# Fitting a nanobody to a surface of strands and loops

The site on this T9SS type A sorting domain-containing protein from Bernardetia sp. poses a problem of mixed chemistry. Its strands present leucine, methionine and isoleucine beside lysine and arginine, and an adjoining loop offers both nonpolar surface and backbone groups. A binder must cover the greasy parts while leaving the polar ones a partner or access to water.

Target sequence, possibly one domain of the protein: LLVYPNPIQDVVKVKSKDKILAIDILNVQGQVVSSVQNSNTIKLNNVAKGMYLLKVTTDKGIQTKRIVKE

Starting nanobody (VHH): QVQLVESGGGSVQAGGSLRLSCAASGYTEGILLMAWFRQAPGKGDERVAVIFTDDGVTNYADSVKGRFTISQDNAKNTVYLQMNSLKPEDTALYYCASVSLTPRGRFATNWGQGTQVTVSS

The predicted pose of the binder on its target:
Amino acid sequence: LLVYPNPIQDVVKVKSKDKILAIDILNVQGQVVSSVQNSNTIKLNNVAKGMYLLKVTTDKGIQTKRIVKE
Amino acid sequence: QVQLVESGGGSVQAGGSLRLSCAASGYTEGILLMAWFRQAPGKGDERVAVIFTDDGVTNYADSVKGRFTISQDNAKNTVYLQMNSLKPEDTALYYCASVSLTPRGRFATNWGQGTQVTVSS
Repeated sequence: LLVYPNPIQDVVKVKSKDKILAIDILNVQGQVVSSVQNSNTIKLNNVAKGMYLLKVTTDKGIQTKRIVKE
Repeated sequence: QVQLVESGGGSVQAGGSLRLSCAASGYTEGILLMAWFRQAPGKGDERVAVIFTDDGVTNYADSVKGRFTISQDNAKNTVYLQMNSLKPEDTALYYCASVSLTPRGRFATNWGQGTQVTVSS
């Protein structure tokens, strides 16, 4: 699973060997702040800078990664 | 499904130290991060420190940088907050939180009840 750019400004792109079904961004308080379906790209232009959790749902399972928005 | 119990609060003079603990139980395998928050009288909640359990990366509020340290045990079920050089403005109810991924693939947030820290001049 490849997530870029890192640090992130306005857009996160995800590269996966598996079919991407959803991308969710979660703040450290546990709230979902952005979500997309059937896309390898999610916009964070309205998301405050800081640390977040990225959840990528694929046809093979779920992967998570910490990301930083600048 | 995750329960959090804090301990280690108490009263201390300014300049002193305290160490808080937060023990997680239940479905701890899914925990992605743990955090300490505090609520001072008449104020909103402040996120004090976060640790991402997998890689151990930490982040701190500016108000506590250089004085507080978050850490975790080897099993990653307990986090600690070492609080040094305490000031009266650090007086607050300190509580921990966890964010986890459930077996069904959903995020869940759990909160402890808190432990009081009082710092006297």

Numbering runs sequentially along each chain and follows no antibody scheme. Every structure and outcome here is computed, and none is measured.

At the start, the nanobody's CDR1 lies against target V28 and L53, and CDR2 against target V28, M51, L53 and R66. CDR3 reaches target L26, Q29, G30, K55 and I62. Each step mutates the best design so far, called the reference, and is compared with it. Mutations always belong to the binder.

## Step 1: D55E and V57P

Introduced into CDR2, D55E and V57P give a lower predicted affinity. In the reference, D55 forms a salt bridge with target R66 while V57 packs against the same arginine. Glutamate moves the charge farther out and proline constrains the backbone, so either could upset this arrangement. The variant has no reliable pose to check.

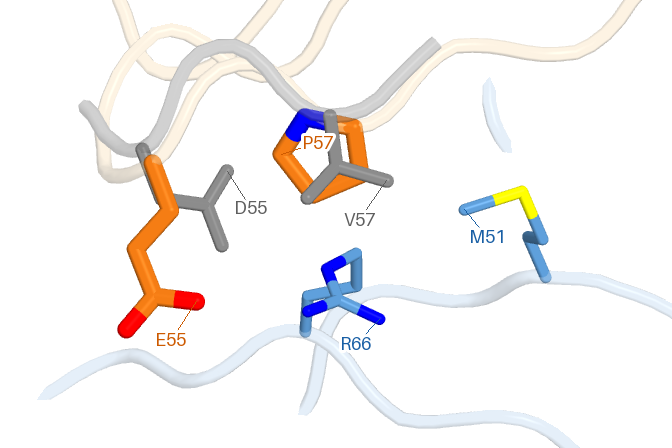
D55E and V57P near target M51 and R66, with old side chains in gray, new ones in orange and target residues in blue. Throughout, dashed lines are the polar contacts of just the one model drawn; only those that persist from model to model count as bonds in the text.

## Step 2: L32V and V57W

If L32V and V57W are made, binding is likely to be poorer. L32 in CDR1 rests on target L53, which a shorter valine may not reach, while tryptophan may crowd target R66. Both ideas are inferences, since the new contacts are uncertain.

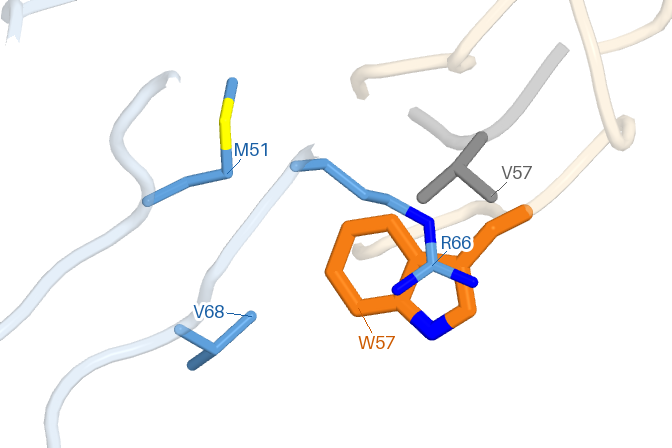
V57W beside target M51, R66 and V68.

## Step 3: V99I and F107W

V99I with F107W is predicted to render the binder less potent. In CDR3, V99 meets target G30, and F107 lies on target L26 and K55. Both replacements stay hydrophobic but add volume, possibly more than fits. The model cannot place this variant with confidence.

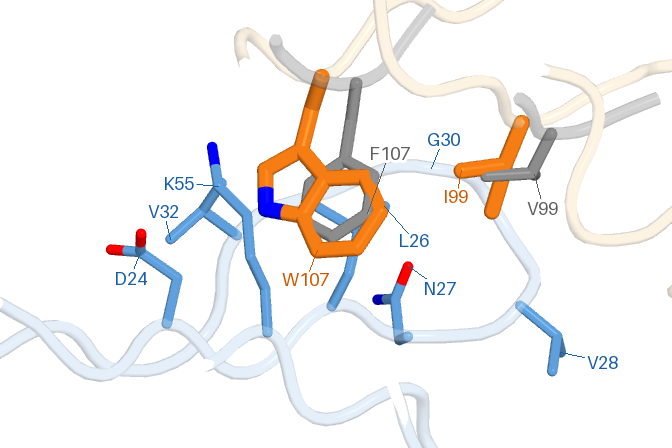
V99I and F107W with target L26, V28, G30 and K55.

## Step 4: D55W and V57Y

With D55W and V57Y present, the binder's hold is expected to loosen. Tryptophan cannot supply the negative charge that pairs with target R66. Aromatic rings can stack on arginine, but no dependable pose emerges to show such compensation.

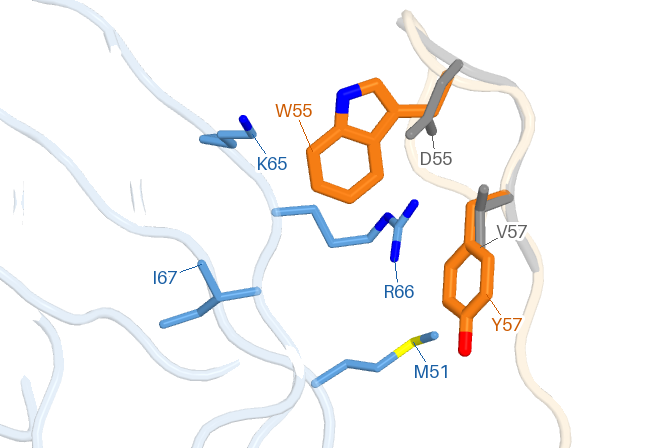
D55W and V57Y laid onto the earlier design's pose, near target M51 and R66.

## Step 5: L33N and T109S

The L33N, T109S variant's predicted affinity sinks below the reference. L33 in CDR1 spans target V28 and L53, a nonpolar patch that offers asparagine little. T109 in CDR3 hydrogen-bonds to the backbone of target Q29. Serine keeps the hydroxyl, but whether the bond survives is unresolved.

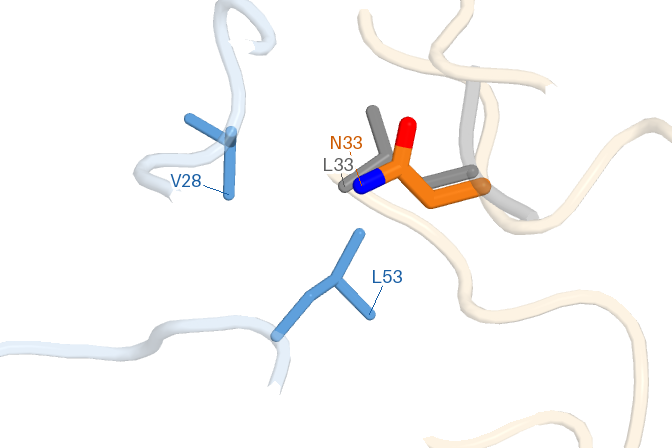
L33N beside target V28 and L53.

## Step 6: V99H and F107W

Introducing V99H and F107W compromises the computed affinity and leaves the docking uncertain. Histidine brings a polar ring to the place where valine lies against target G30. Because F107W also appears in step 3, it could explain both losses, and position 99 cannot be judged separately.

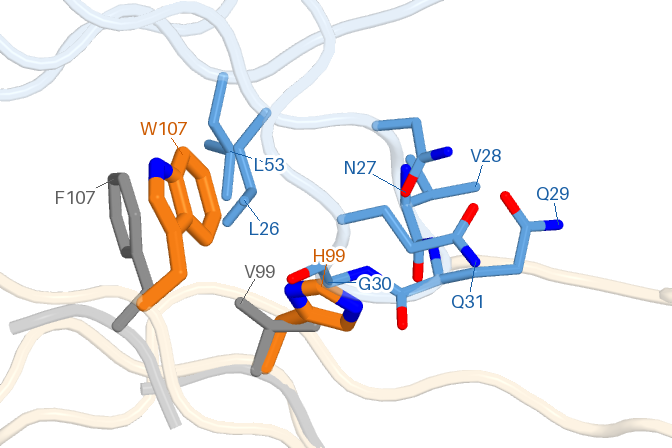
V99H and F107W laid onto the earlier design's pose, near target L26, Q29, G30 and L53.

## Step 7: N59K and L101I

If N59K and L101I are made, poorer binding is expected. N59 in CDR2 touches target M51, and lysine would add positive charge to the loop that faces target R66. L101 in CDR3 packs against target I62, a fit that isoleucine's earlier branch may alter. Without a trustworthy pose, either remains a possible cause.

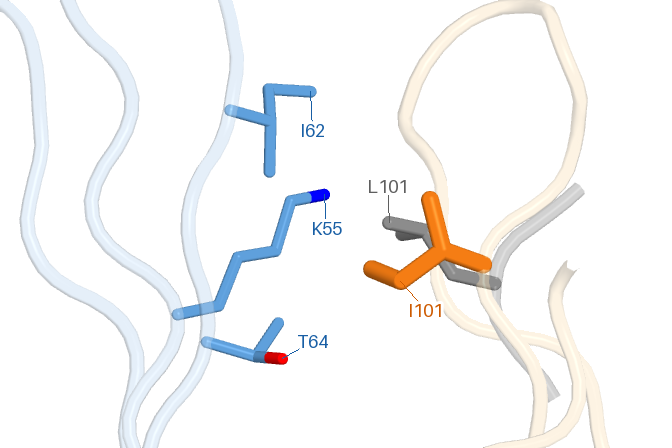
L101I near target K55, I62 and T64.

## Step 8: G105N and F107D

G105N with F107D renders the binder less potent in the prediction, with no settled geometry. The backbone of G105 in CDR3 hydrogen-bonds to target K55, perhaps in a conformation that only glycine adopts easily. Aspartate at 107 could attract that lysine but is a poor cover for target L26.

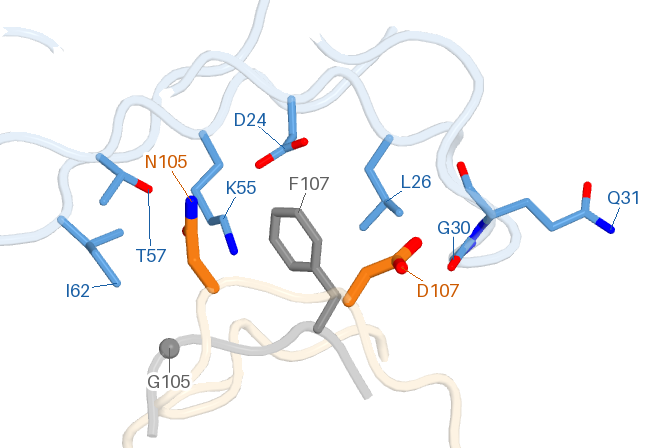
G105N and F107D laid onto the earlier design's pose, near target L26, G30 and K55.

## Step 9: P103V and G105D

Provided P103V and G105D are present, the modelled hold loosens. P103 has no steady contact with the target, though its ring may help shape CDR3. An acid near target K55 looks attractive, yet losing glycine may disturb the backbone hydrogen bond. The resulting arrangement cannot be read reliably.

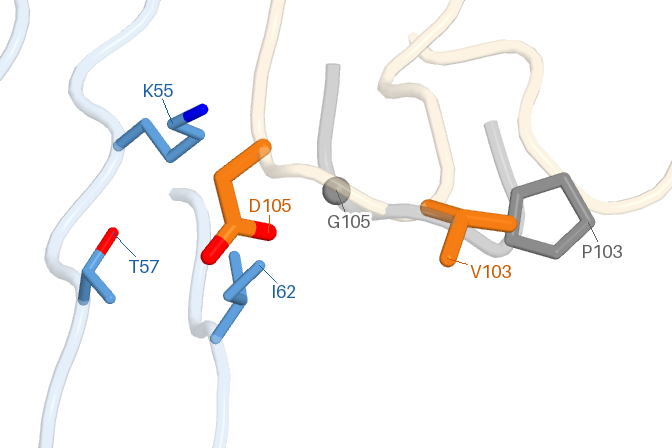
P103V and G105D laid onto the earlier design's pose, near target K55, T57 and I62.

## Step 10: L33F and V99T

With L33F and V99T, predicted affinity falls below the reference. Phenylalanine is larger and flatter than the leucine bridging target V28 and L53. Threonine keeps valine's shape but brings a hydroxyl toward target G30. Shape or polarity could be responsible, and the doubtful pose does not distinguish them.

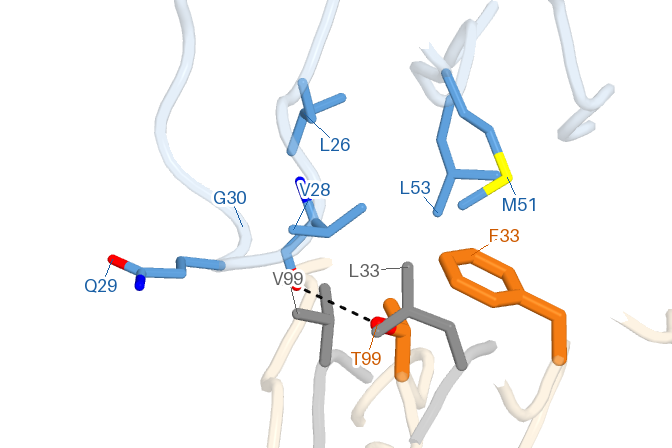
L33F and V99T with target V28, Q29, G30 and L53.

## Step 11: R104S and G105D

Introduced together, R104S and G105D give a reduced computed affinity and no clear binding mode. R104 makes no lasting target contact. G105D now features in two losses with different partners, which casts suspicion on changing the glycine that bonds to target K55.

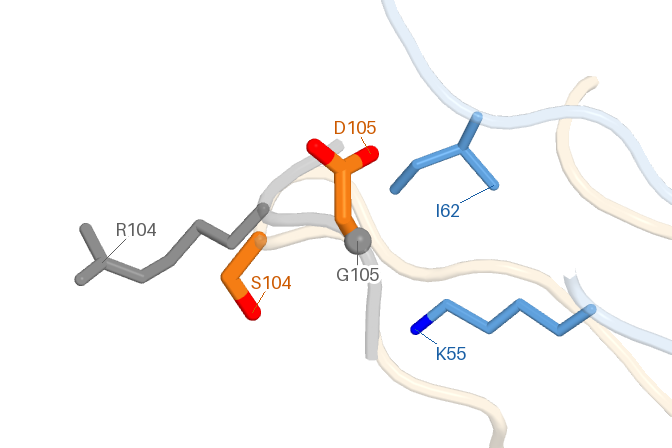
R104S and G105D near target K55 and I62.

## Step 12: V57Y and G105F

If V57Y and G105F are made, binding is likely to be weaker. Rings replace small residues facing target R66 and K55, and the model finds no convincing placement. Every replacement at 57 or 105 has accompanied a loss, consistent with limited room or backbone freedom, although none is tested alone.

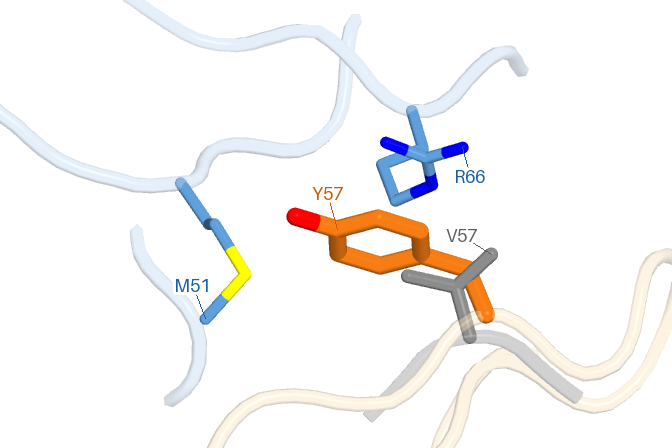
V57Y beside target M51 and R66.

## Step 13: L32I and F107L

L32I with F107L is expected to make the binder less potent. Both mutations preserve nonpolar character, against target L53 and against target L26 and K55, respectively. Hydrophobicity alone therefore seems insufficient, but the new contacts are too uncertain to explain the result.

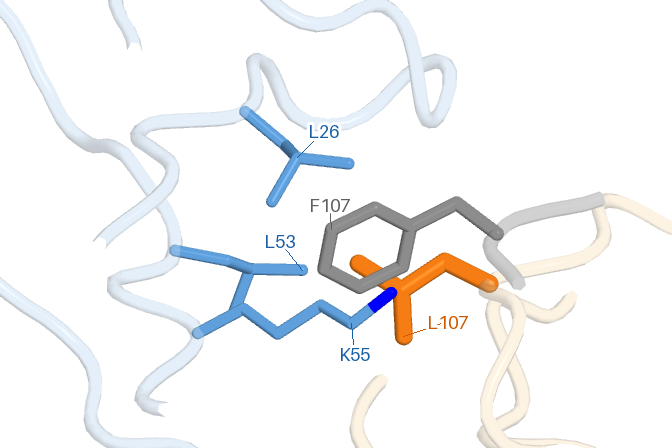
F107L with target L26, L53 and K55.

## Step 14: L33V and F107Y

Once L33V and F107Y are present, the predicted hold slackens and the pose is unreliable. Valine may be too short to span target V28 and L53, while tyrosine adds a hydroxyl that needs a partner near target L26 and K55. Polar, larger and smaller substitutes for L33 have now all appeared in weaker pairs.

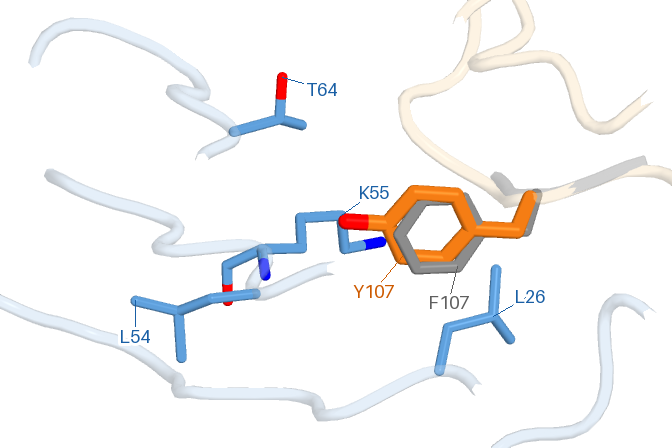
F107Y laid onto the earlier design's pose, near target L26, K55 and T64.

## Step 15: V50A and N59F

The V50A, N59F variant's affinity probably drops below the reference, according to the model. Alanine removes carbon that CDR2 sets against target V28. Phenylalanine could suit target M51 chemically but, like lysine, may be too large at 59. No firm pose is available to test this.

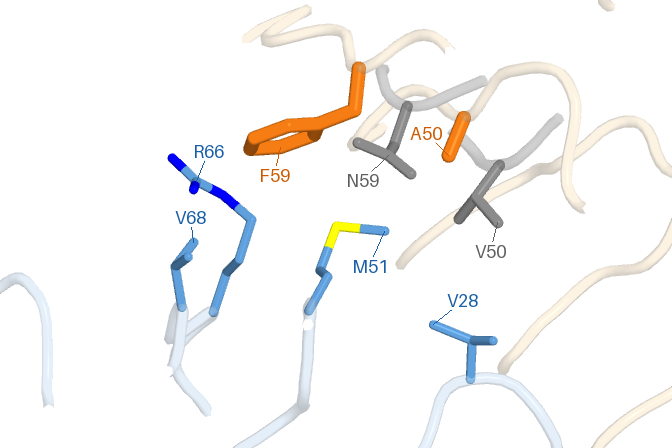
V50A and N59F with target V28, M51 and R66.

## Step 16: L32K and D54E

Introduced into the binder, L32K and D54E give an improved predicted affinity. K32 keeps leucine's contact with target L53 and also packs on and hydrogen-bonds to target T64. Lysine's long carbon chain and polar tip plausibly suit this boundary in a way that valine and isoleucine cannot.

Position 54 in CDR2 has no steady target contact before or after, though an indirect contribution is possible. Elsewhere, V57 gains contact with target M51, and V99 with target Q29. Both mutations enter the reference.

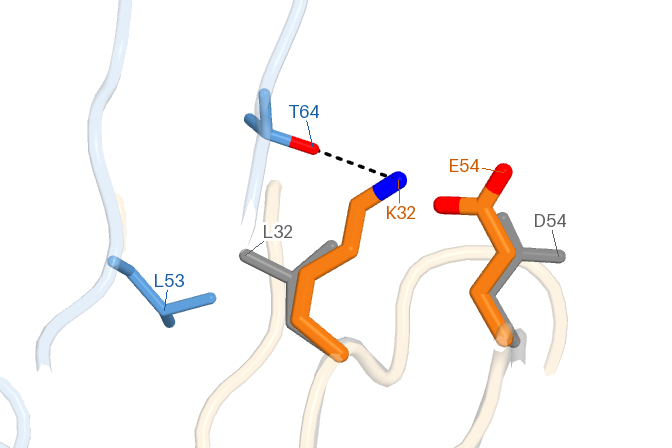
L32K and D54E with target L53 and T64.

## Step 17: T53I and F107V

If T53I and F107V are made, binding is likely to be better. The reference's F107 touches target L26, L53 and K55, whereas V107 touches target L26 and G30. Meanwhile, binder L101 gains contact with target K55.

A compact nonpolar side chain may let CDR3 settle in a way that tryptophan, tyrosine, leucine and aspartate do not. However, those were tried in the starting design with other partners. T53I may also contribute, although this CDR2 position has no steady target contact in either form. Both mutations are carried forward.

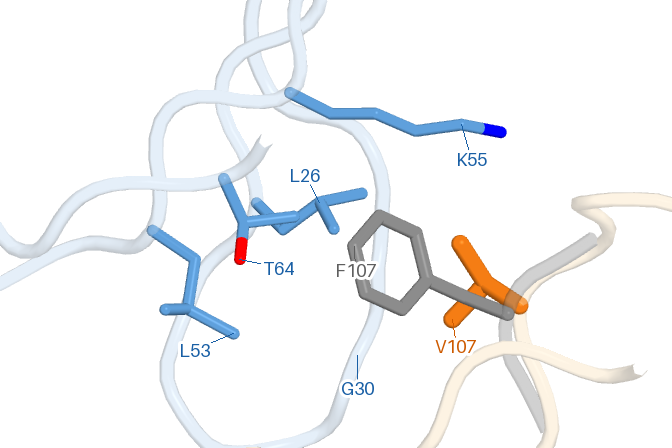
F107V with target L26, G30, L53, K55 and T64.

## Step 18: T102D and A108V

T102D with A108V is predicted to render the binder more potent. Neither CDR3 position touches the target consistently, before or after, so contacts do not explain the gain. Loop shape or attraction to a lysine-rich target might be involved. This variant becomes the reference.

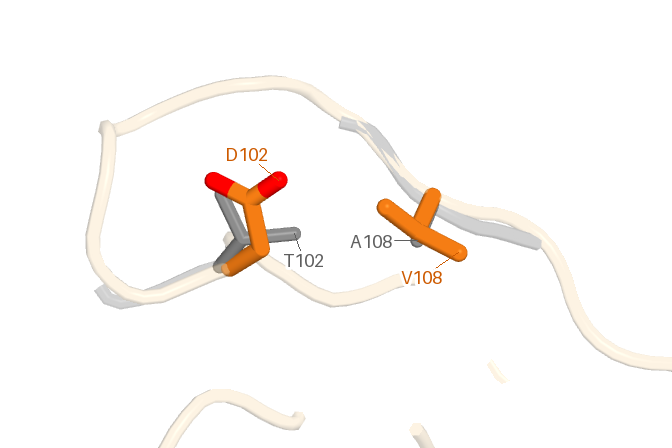
T102D and A108V, with no target residue close enough to be drawn.

## Step 19: F52Q and R106W

Provided F52Q and R106W are present, the binder's hold is expected to loosen greatly, and a credible pose is lost. F52 in CDR2 covers target M51, L53 and R66, whereas R106 in CDR3 only grazes target K55. Replacing that broad ring with a polar amide is the likelier cause, though tryptophan could also distort CDR3. The reference stays unchanged.

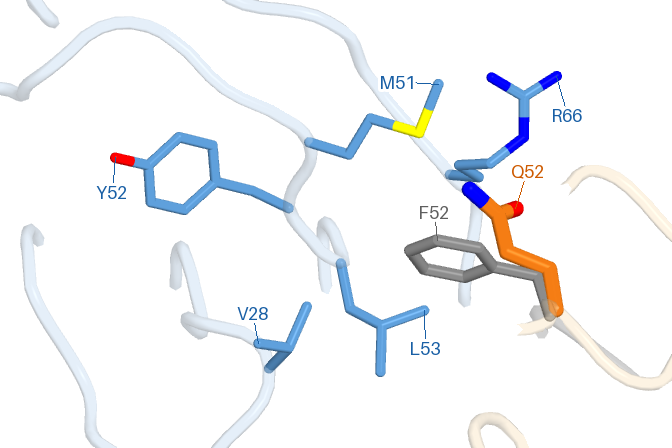
F52Q laid onto the earlier design's pose, near target M51, L53 and R66.

## The resulting design

The best design comes from step 18 and carries L32K, T53I, D54E, T102D, F107V and A108V. Its predicted binding is far better than the starting design's, and its interface is modelled with confidence.

Final sequence: QVQLVESGGGSVQAGGSLRLSCAASGYTEGIKLMAWFRQAPGKGDERVAVIFIEDGVTNYADSVKGRFTISQDNAKNTVYLQMNSLKPEDTALYYCASVSLDPRGRVVTNWGQGTQVTVSS

Some contacts differ in this last model. K32 still rests on target L53 but no longer shows its bond to target T64. V107 also reaches target K55, and L101 meets that lysine in place of target I62.

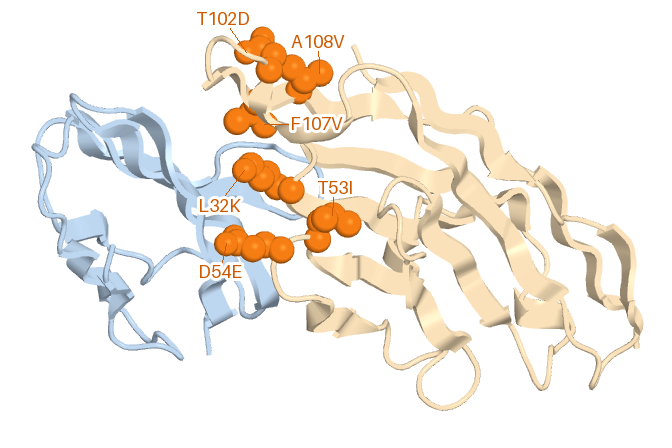
The final complex, with the target in pale blue, the binder in pale orange and side chains that differ from the start as orange spheres.

## What this target wants from a binder

The predictions favor a closely fitted nonpolar center: binder L33 and V50 against target V28, and the ring of F52 across target M51, L53 and R66. Beside it, they favor a short acid at 55 to pair with target R66, modest side chains at 57 and 59 against target M51, and lysine at 32 along target L53. Framework residues F37 and R47 add packing on target Q29 and V28, respectively.

In CDR3, the favored pattern is valine at 99 and 107 around target G30, leucine at 101 against target K55, and two hydrogen bonds. One runs from the backbone of G105 to target K55, and the other from T109 to the backbone of target Q29.

The predictions discourage added bulk at 57, 59 and 107, polar replacements at 33 and 52, and loss of D55 or G105. Even conservative swaps deserve caution. Because every mutation is tested in a pair, these preferences remain inferences about individual positions.